Mutations at the interface of an antibody Fv with ribosomal protein bS16

The starting design was an antibody Fv modelled with its heavy-chain CDR-H3 loop lying along a strand of the target, small ribosomal subunit protein bS16 from the Patescibacteria group. Structures and binding effects alike were computed, so they are plausible estimates and not measurements.

Target sequence: MSASIRLSMMGKKKQPIFRIVVSETRYKRDGRPAAILGTYNPNITPPKLSLDKEAFEKWVKRGAIISDGLRKILPASPKRGEPEKNI

Starting design: VH: QVQLLESGGKLVKPGGSLRLSCAASGFTFSDKEMIWIRQAPGKGLEWISYINDDGSTTIYADSLMGRFTISRDNAKNSLYLQMNSLRTEDTAVYYCARETSILYTNGLEFLIAKHWGQGTLVTVSS VL: DIVMTQSPLSLPVTPGEPASISCRSSQSLLDKYGVNRLEWYLQKPGQSPQLLIYLGDNRNSGVPDRFSGSGSGTDFTLKISRVEAEDAGVYYCMQALQFPRTFGGGTKVEIK

This is the structural model for those sequences.
């Protein structure tokens, strides 16, 4: 089985809001993805990204291929957003 | 599959001590920050403690000051909560939970508690 | 500590009808990046809590899109557009801005 991680447009309203999904390239039954890992909204500034990084990395380890569209939106060097809590 | 399994909950008398364990599997435990949460019977959730990945940072709810100690053994994939000087108000189901990374807007990374154990019941009664 | 106040305490709902749960914090939950550090959890009867919403308005994977989070700063709302029987349980908000983390008191949603 091969799988890909890609952007999937939500709804058919031609709104460019996407889910980040895992799909099996061999079988696309009913269009349901194998997993939904996050969302991407390019319509706002800055573009809104939310991705379950652990689930994403697990699928890549299982051989899932990252689509070119997704690769272009992923940050190269993520920064920790957690505030310092030891005051 | 991520699994967290708490154990060690039992009936203890006030003033007693008890150590809870949380066995982790299905992920690289040493990379993950961990928390304890409790819930008294019929009551809401209470966050109680946090430990970072290597155990160098621990944080406790103010109400527990000095009585509980969170620790971890990364070689055994285990999280612990040592509870001393137990009181009747410590009666609760105790949950362990694991933080998961979310990649967010502007390349920010956040941690959320996505994975929880089933809980273990501690009863403190005369 | 940041105090989290939920309302209502109990919310009976007819299946198929909307539900709305309020959470108010004693101080703003916007962090230095402008991100609302607010989470919503559901605890179904006899189960462990499960994460529904993080960072104010983001659904956790596997959470149906009938659940939505909104609000900013000190006032937050969880909405269920059409309640189903499986949505029964106790809903908690939690601030994730600072330690110690603190939960709201809970809202019990009952299906009539």
């Amino acid at each position: 089985m091969s799988a890909s991680i890609r952007l999937s447009m939500m709804g058919k309203k031609k709104q460019p809001i996407f889910r980040i999904v895992v799909s099996e390239t061999r079988y696309k039954r009913d269009g349901r993805p194998a997993a939904i890992l996050g969302t991407y909204n390019p319509n706002i500034t800055p573009p809104k990204l939310s991705l379950d990084k652990e689930a994403f990395e697990k699928w890549v380890k299982r051989g899932a291929i990252i689509s070119d569209g997704l690769r272009k939106i992923l940050p190269a060097s993520p920064k920790r957003g957690e505030p310092e809590k030891n005051i | 599959q991520v699994q967290l399994l708490e154990s060690g909950g039992k009936l203890v008398k006030p003033g007693g001590s008890l150590r809870l364990s949380c066995a982790a599997s299905g992920f690289t435990f040493s990379d993950k920050e961990m928390i304890w949460i409790r819930q008294a019977p019929g009551k809401g959730l209470e966050w109680i403690s946090y430990i970072n990945d290597d155990g160098s940072t621990t944080i406790y709810a103010d109400s527990l000051m000095g009585r509980f100690t969170i620790s971890r053994d990364n070689a055994k994939n285990s999280l612990y909560l040592q509870m001393n000087s137990l009181r009747t108000e410590d009666t609760a189901v105790y949950y362990c939970a694991r933080e998961t990374s979310i990649l967010y807007t502007n390349g920010l990374e956040f941690l959320i508690a996505k994975h929880w154990g089933q809980g273990t019941l501690v009863t403190v009664s005369s | 500590d940041i105090v989290m106040t939920q309302s209502p305490l109990s919310l009976p709902v007819t299946p198929g009808e909307p539900a709305s749960i309020s959470c108010r914090s004693s101080q703003s939950l916007l962090d230095k990046y402008g991100v609302n550090r607010l989470e919503w959890y559901l605890q179904k009867p006899g189960q462990s809590p499960q994460l529904l919403i993080y960072l104010g308005d983001n659904r956790n994977s596997g959470v149906p899109d009938r659940f939505s989070g909104s609000g900013s700063g000190t006032d937050f709302t969880l909405k269920i557009s059409r309640v189903e029987a499986e949505d029964a349980g106790v809903y908690y908000c939690m601030q994730a801005l600072q330690f110690p983390r603190t939960f709201g008191g809970g809202t019990k949603v009952e299906i009539k």

Binder residues are labelled HC (heavy chain) or LC (light chain) and numbered sequentially along each chain. CDR-H3 made backbone hydrogen bonds with target Leu49, Leu51 and Lys53 on one side, and Lys79 and Gly81 on the other. Salt bridges surrounded it, reaching target Lys48, Asp52, Lys53, Glu54, Arg80 and Glu82. Each design was made from, and compared with, the best design so far.

The first design carried HC F110K in CDR-H3, where the phenylalanine rested against target Gly81. Computed binding went down sharply. No reliable complex emerged, perhaps because a flexible, charged lysine cannot cover the exposed backbone of a glycine as a flat ring can.

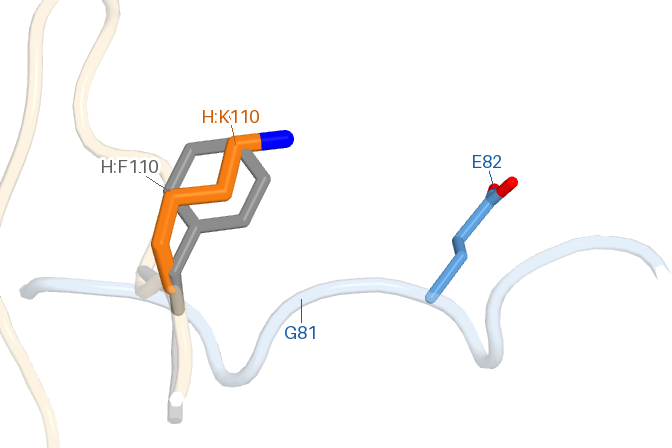
HC F110K near target Gly81 and Glu82, with the old side chain gray, the new one orange and target residues blue. Here and below, any dashes link polar atoms that lie close in one sampled model; the description keeps to bonds found in a majority of the models.

HC L108Y in CDR-H3 was paired with LC D31E in CDR-L1. The leucine grazed target Lys79 and Gly81, and the aspartate grazed Gly81. This was a much poorer predicted binder, with an uncertain placement. Both replacements are larger and might have crowded the site, but their effects could not be separated.

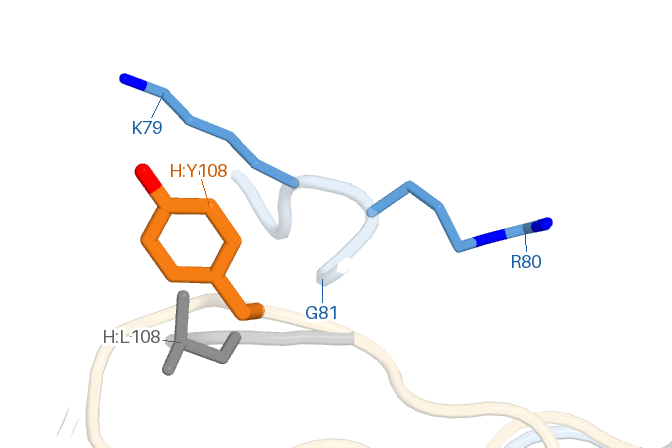
HC L108Y with target Lys79, Arg80 and Gly81.

HC A113L replaced a CDR-H3 alanine that had no consistent target contact. Predicted binding improved, and the mutation was kept. The leucine made no lasting contact either. HC Lys32 gained a salt bridge to target Glu54, while HC Glu33 lost one to Arg80, and packing on Lys53 and Glu82 was lost. The contacts leave the gain unexplained, though the leucine may have supported the loop's shape.

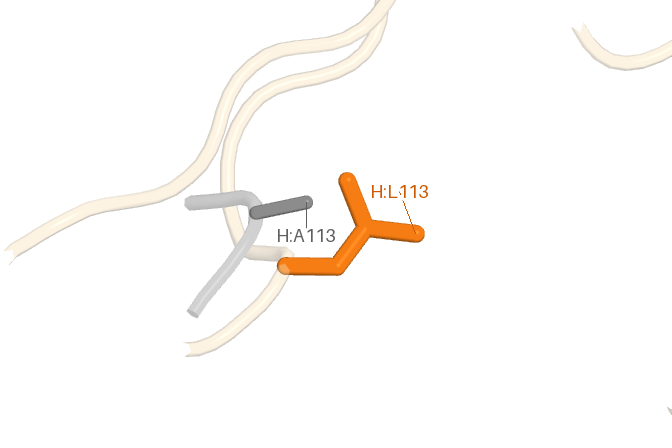
HC A113L, with no target residue close enough to draw.

In CDR-L3, LC L97K changed a leucine whose backbone hydrogen-bonded to target Asn86. Computed binding went up, and this became the best design so far. The lysine lay against target Glu84 and formed a backbone hydrogen bond with it, while HC Glu109 gained packing on Arg80 and LC Arg37 bonded to the Gly81 backbone. A positive charge plausibly suited this acidic stretch, although no salt bridge to Glu84 appeared.

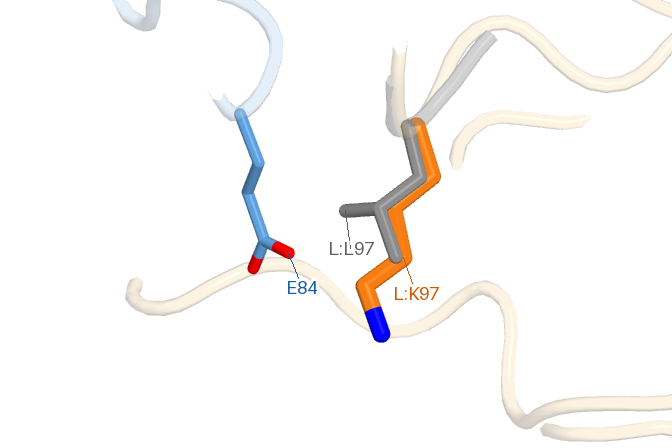
LC L97K with target Glu84.

HC L103Q altered a CDR-H3 leucine that bonded through its backbone to target Leu51 and nestled among Leu51, Lys53, Pro75 and Pro78. Predicted binding was greatly reduced. The complex could not be modelled with confidence, probably because a polar amide is ill suited to this largely hydrophobic pocket.

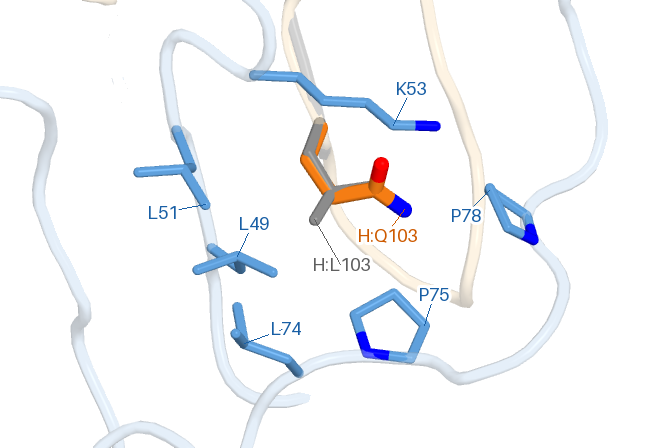
HC L103Q with target Leu49, Leu51, Lys53, Leu74, Pro75 and Pro78.

HC K32H, in CDR-H1, replaced the lysine that formed a salt bridge with target Glu54. Predicted binding was essentially unchanged, and the lysine stayed. Histidine only brushed Glu54, and LC Asn58 lost a hydrogen bond to target Lys48. The bridge seemed dispensable, possibly because HC Arg98 also paired with Glu54.

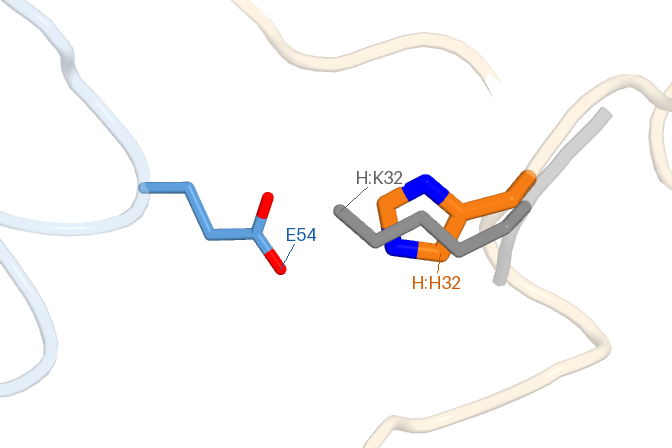
HC K32H with target Glu54.

LC Q98F exchanged a CDR-L3 glutamine lying against target Glu84. The result was a poorer predicted binder. The ring leaned on target Asn86 instead, HC Glu109 lost its salt bridge and packing with Arg80, and LC Tyr33 came away from Gly81. The bulky ring may have displaced this stretch of the target.

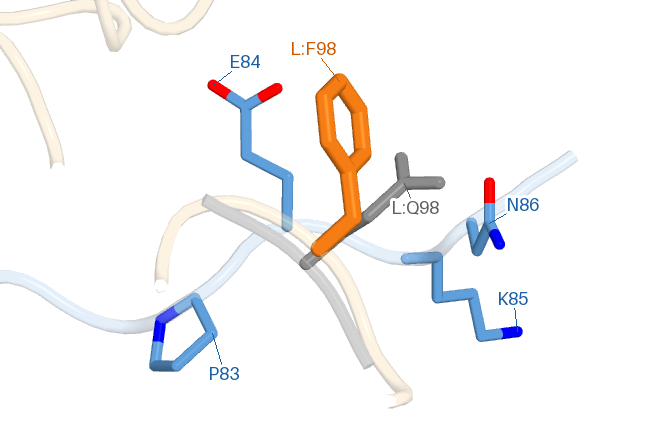
LC Q98F with target Pro83, Glu84, Lys85 and Asn86.

The next design combined HC L103W and HC L111P in CDR-H3. Leu103 occupied the pocket by target Leu51, and Leu111 rested on target Arg80. The pair was expected to enhance affinity, and both were carried forward. Tryptophan kept the leucine's contacts and also reached target Phe56 and Leu74, while proline stayed against Arg80. HC Ser101 gained a hydrogen bond to Arg80, although HC Glu33 came near the like charge of Glu82. Fuller pocket filling and a stiffer loop are both plausible causes, but neither mutation was tested alone.

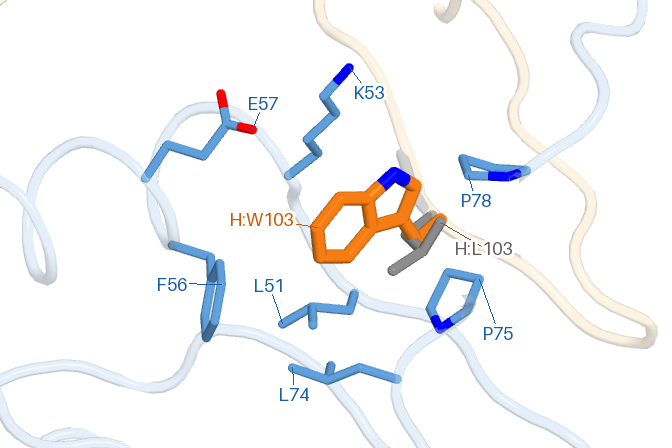
HC L103W with target Leu51, Lys53, Phe56, Glu57, Leu74, Pro75 and Pro78.

LC Y33Q replaced the CDR-L1 tyrosine that covered target Gly81. A large fall in computed binding followed. Glutamine held no stable contact, suggesting that the flat aromatic face had mattered.

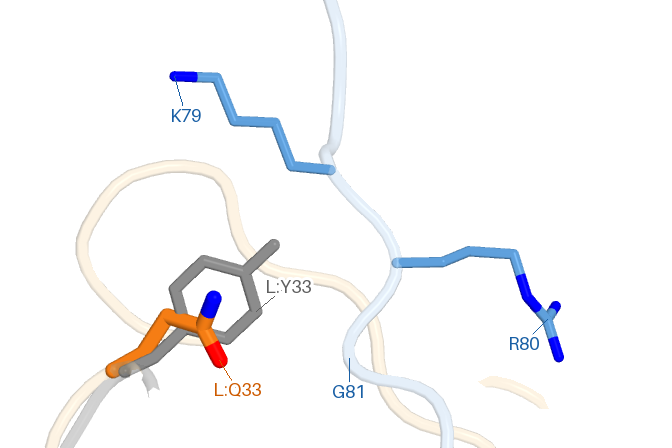
LC Y33Q with target Lys79, Arg80 and Gly81.

HC T105A shortened a CDR-H3 threonine that touched target Pro46 and Lys48 and bonded to the Leu49 backbone through both main chain and side chain. This was expected to reduce affinity substantially. Alanine kept the main-chain bond and the Lys48 contact, but lost Pro46 and the side-chain bond, so the hydroxyl probably helped fasten the loop to the strand.

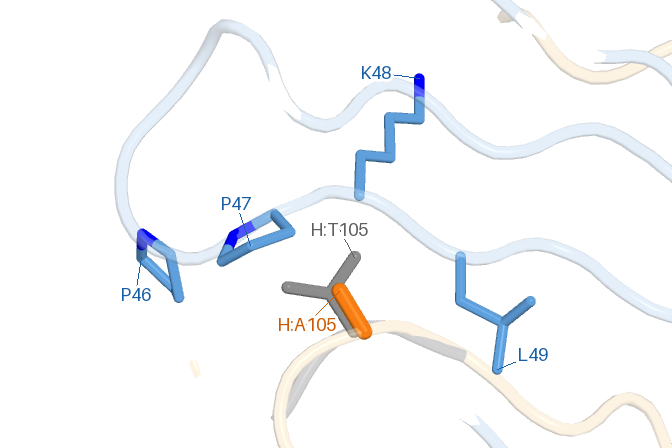
HC T105A with target Pro46, Pro47, Lys48 and Leu49.

HC T105V changed the same threonine, together with HC T57Q in CDR-H2, where the original residue just reached target Lys85. Computed binding dropped steeply, leaving no dependable model of the complex. Valine has threonine's shape without its hydroxyl, which fits the alanine result, although T57Q may have contributed.

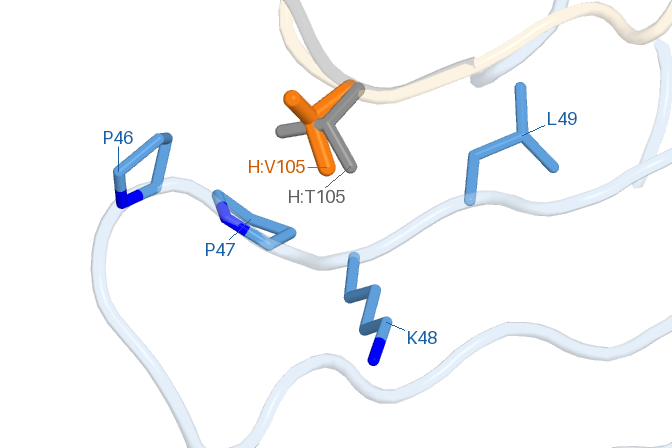
HC T105V with target Pro46, Pro47, Lys48 and Leu49.

HC Y104Q removed a CDR-H3 ring that lay against target Ser50. The design was a far poorer predicted binder, and its position on the target was unresolved. The tyrosine may have braced the paired strands in a way that glutamine could not.

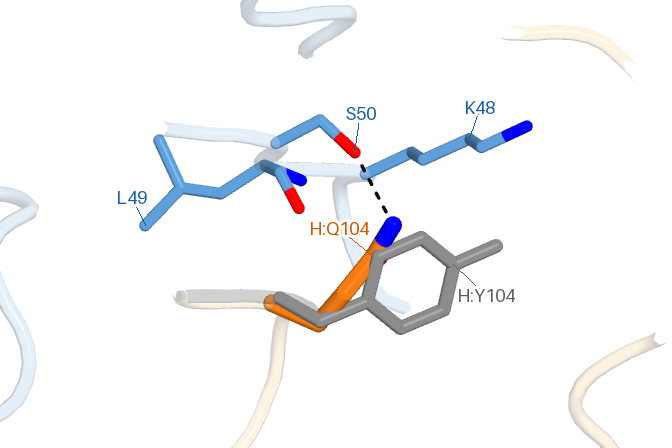
HC Y104Q with target Lys48, Leu49 and Ser50.

LC Y33R revisited the tyrosine over target Gly81. Predicted binding was strongly reduced. Arginine only skimmed target Arg80, Gly81 and Glu82, and the bond from HC Ser101 to Arg80 disappeared. As with glutamine, a flexible polar chain apparently could not stand in for the ring.

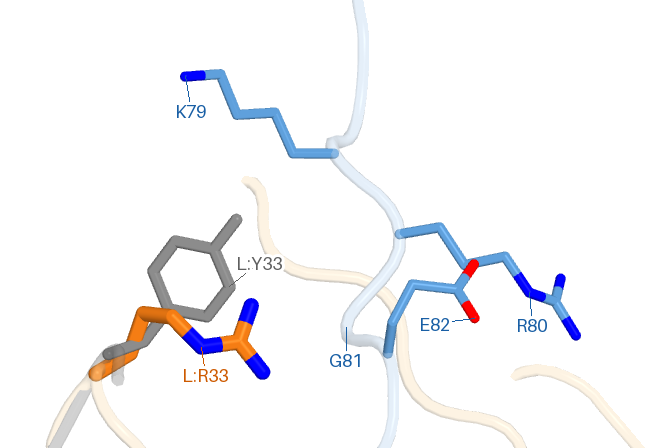
LC Y33R with target Lys79, Arg80, Gly81 and Glu82.

HC L108F was combined with LC N58D in CDR-L2. The leucine lightly touched target Lys79, and the asparagine hydrogen-bonded to target Lys48. Computed binding went far down, and no convincing arrangement was found. Aspartate might have complemented Lys48, but it also put a negative charge beside LC Asp57. Both designs with an aromatic residue at HC 108 fared badly, though neither isolated it.

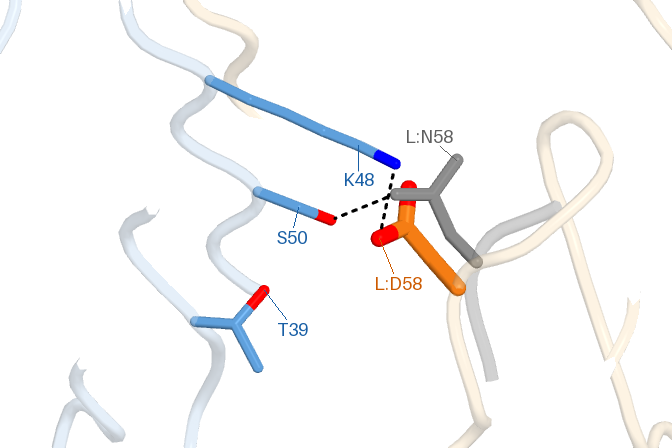
LC N58D with target Thr39, Lys48 and Ser50.

HC N106W enlarged a CDR-H3 asparagine that sat against target Pro46. A severe loss of affinity was predicted. With no trustworthy complex to inspect, one can only suggest that tryptophan was too bulky for this bend in the loop.

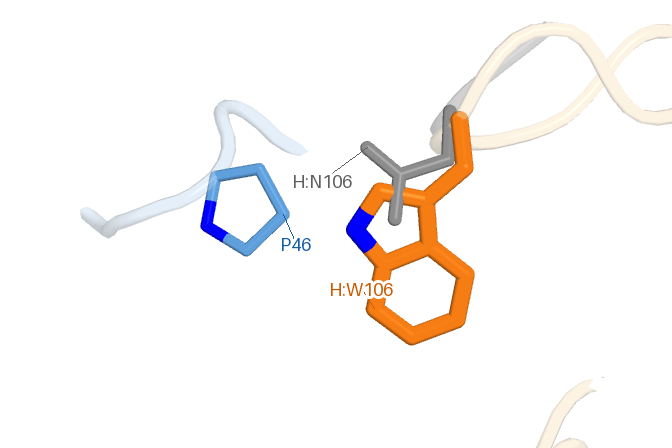
HC N106W with target Pro46.

LC D57W replaced the CDR-L2 aspartate that formed a salt bridge with target Lys48. Predicted binding was reduced. Tryptophan scarcely met the lysine, and the bridge from HC Lys32 to target Glu54 also vanished. The ring apparently did not compensate for the lost charge pairing.

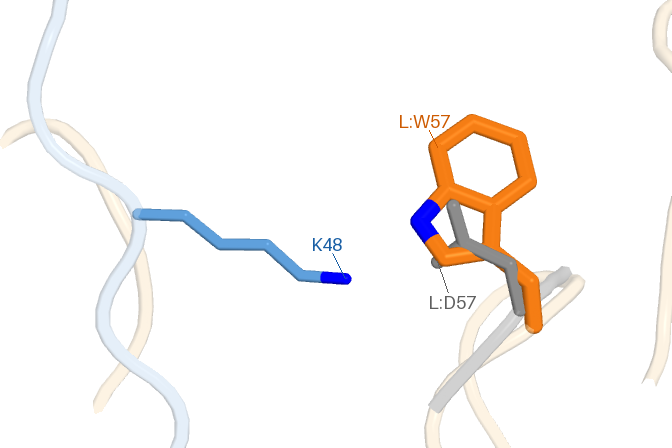
LC D57W with target Lys48.

HC R98K changed the arginine at the base of CDR-H3, which formed a salt bridge with target Glu54. This gave a better predicted binder and was kept. Lysine preserved the bridge, and Glu54 gained packing from HC Lys32 and a hydrogen bond from the HC Ser101 backbone while losing one from HC Thr100. The smaller charged group may have let the glutamate settle more closely.

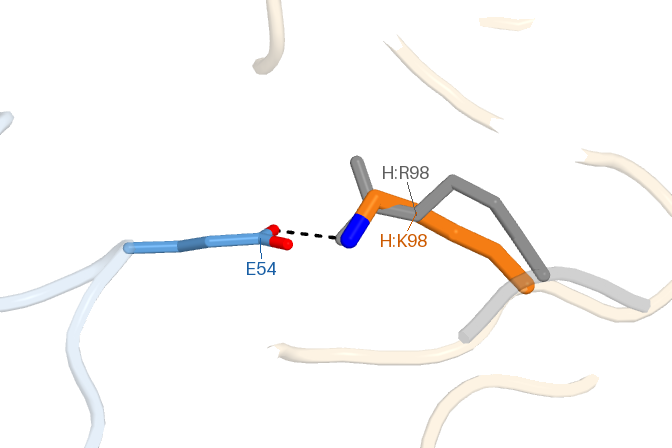
HC R98K with target Glu54.

That design was the best overall, carrying HC R98K, L103W, L111P and A113L with LC L97K. It was a far better predicted binder than the starting design, and its interface was modelled with confidence.

Final design: VH: QVQLLESGGKLVKPGGSLRLSCAASGFTFSDKEMIWIRQAPGKGLEWISYINDDGSTTIYADSLMGRFTISRDNAKNSLYLQMNSLRTEDTAVYYCAKETSIWYTNGLEFPILKHWGQGTLVTVSS VL: DIVMTQSPLSLPVTPGEPASISCRSSQSLLDKYGVNRLEWYLQKPGQSPQLLIYLGDNRNSGVPDRFSGSGSGTDFTLKISRVEAEDAGVYYCMQAKQFPRTFGGGTKVEIK

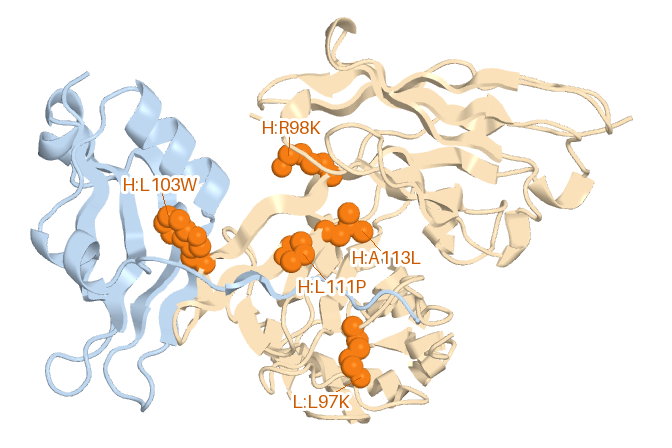
The final complex, with the target pale blue, the binder pale orange and the side chains that differ from the start as orange spheres.

For this target, the predictions favor a CDR-H3 that pairs with the backbone from target Leu49 to Lys53 and fills the pocket lined by Leu51, Phe56, Leu74, Pro75 and Pro78. HC 103 needs a large hydrophobic side chain, with tryptophan best when accompanied by HC Pro111. Threonine suits HC 105, where its hydroxyl reaches the target backbone, and aromatic rings suit HC 104 beside target Ser50 and both HC 110 and LC 33 over target Gly81. Around this core, the predictions favor lysine at HC 98 for target Glu54, aspartate at LC 57 for target Lys48, lysine at LC 97 near target Glu84, and leucine at HC 113 away from the target. They argue against polar replacements for the pocket residue or those rings, and against bulky aromatics at HC 106, LC 57, LC 98 and, less certainly, HC 108.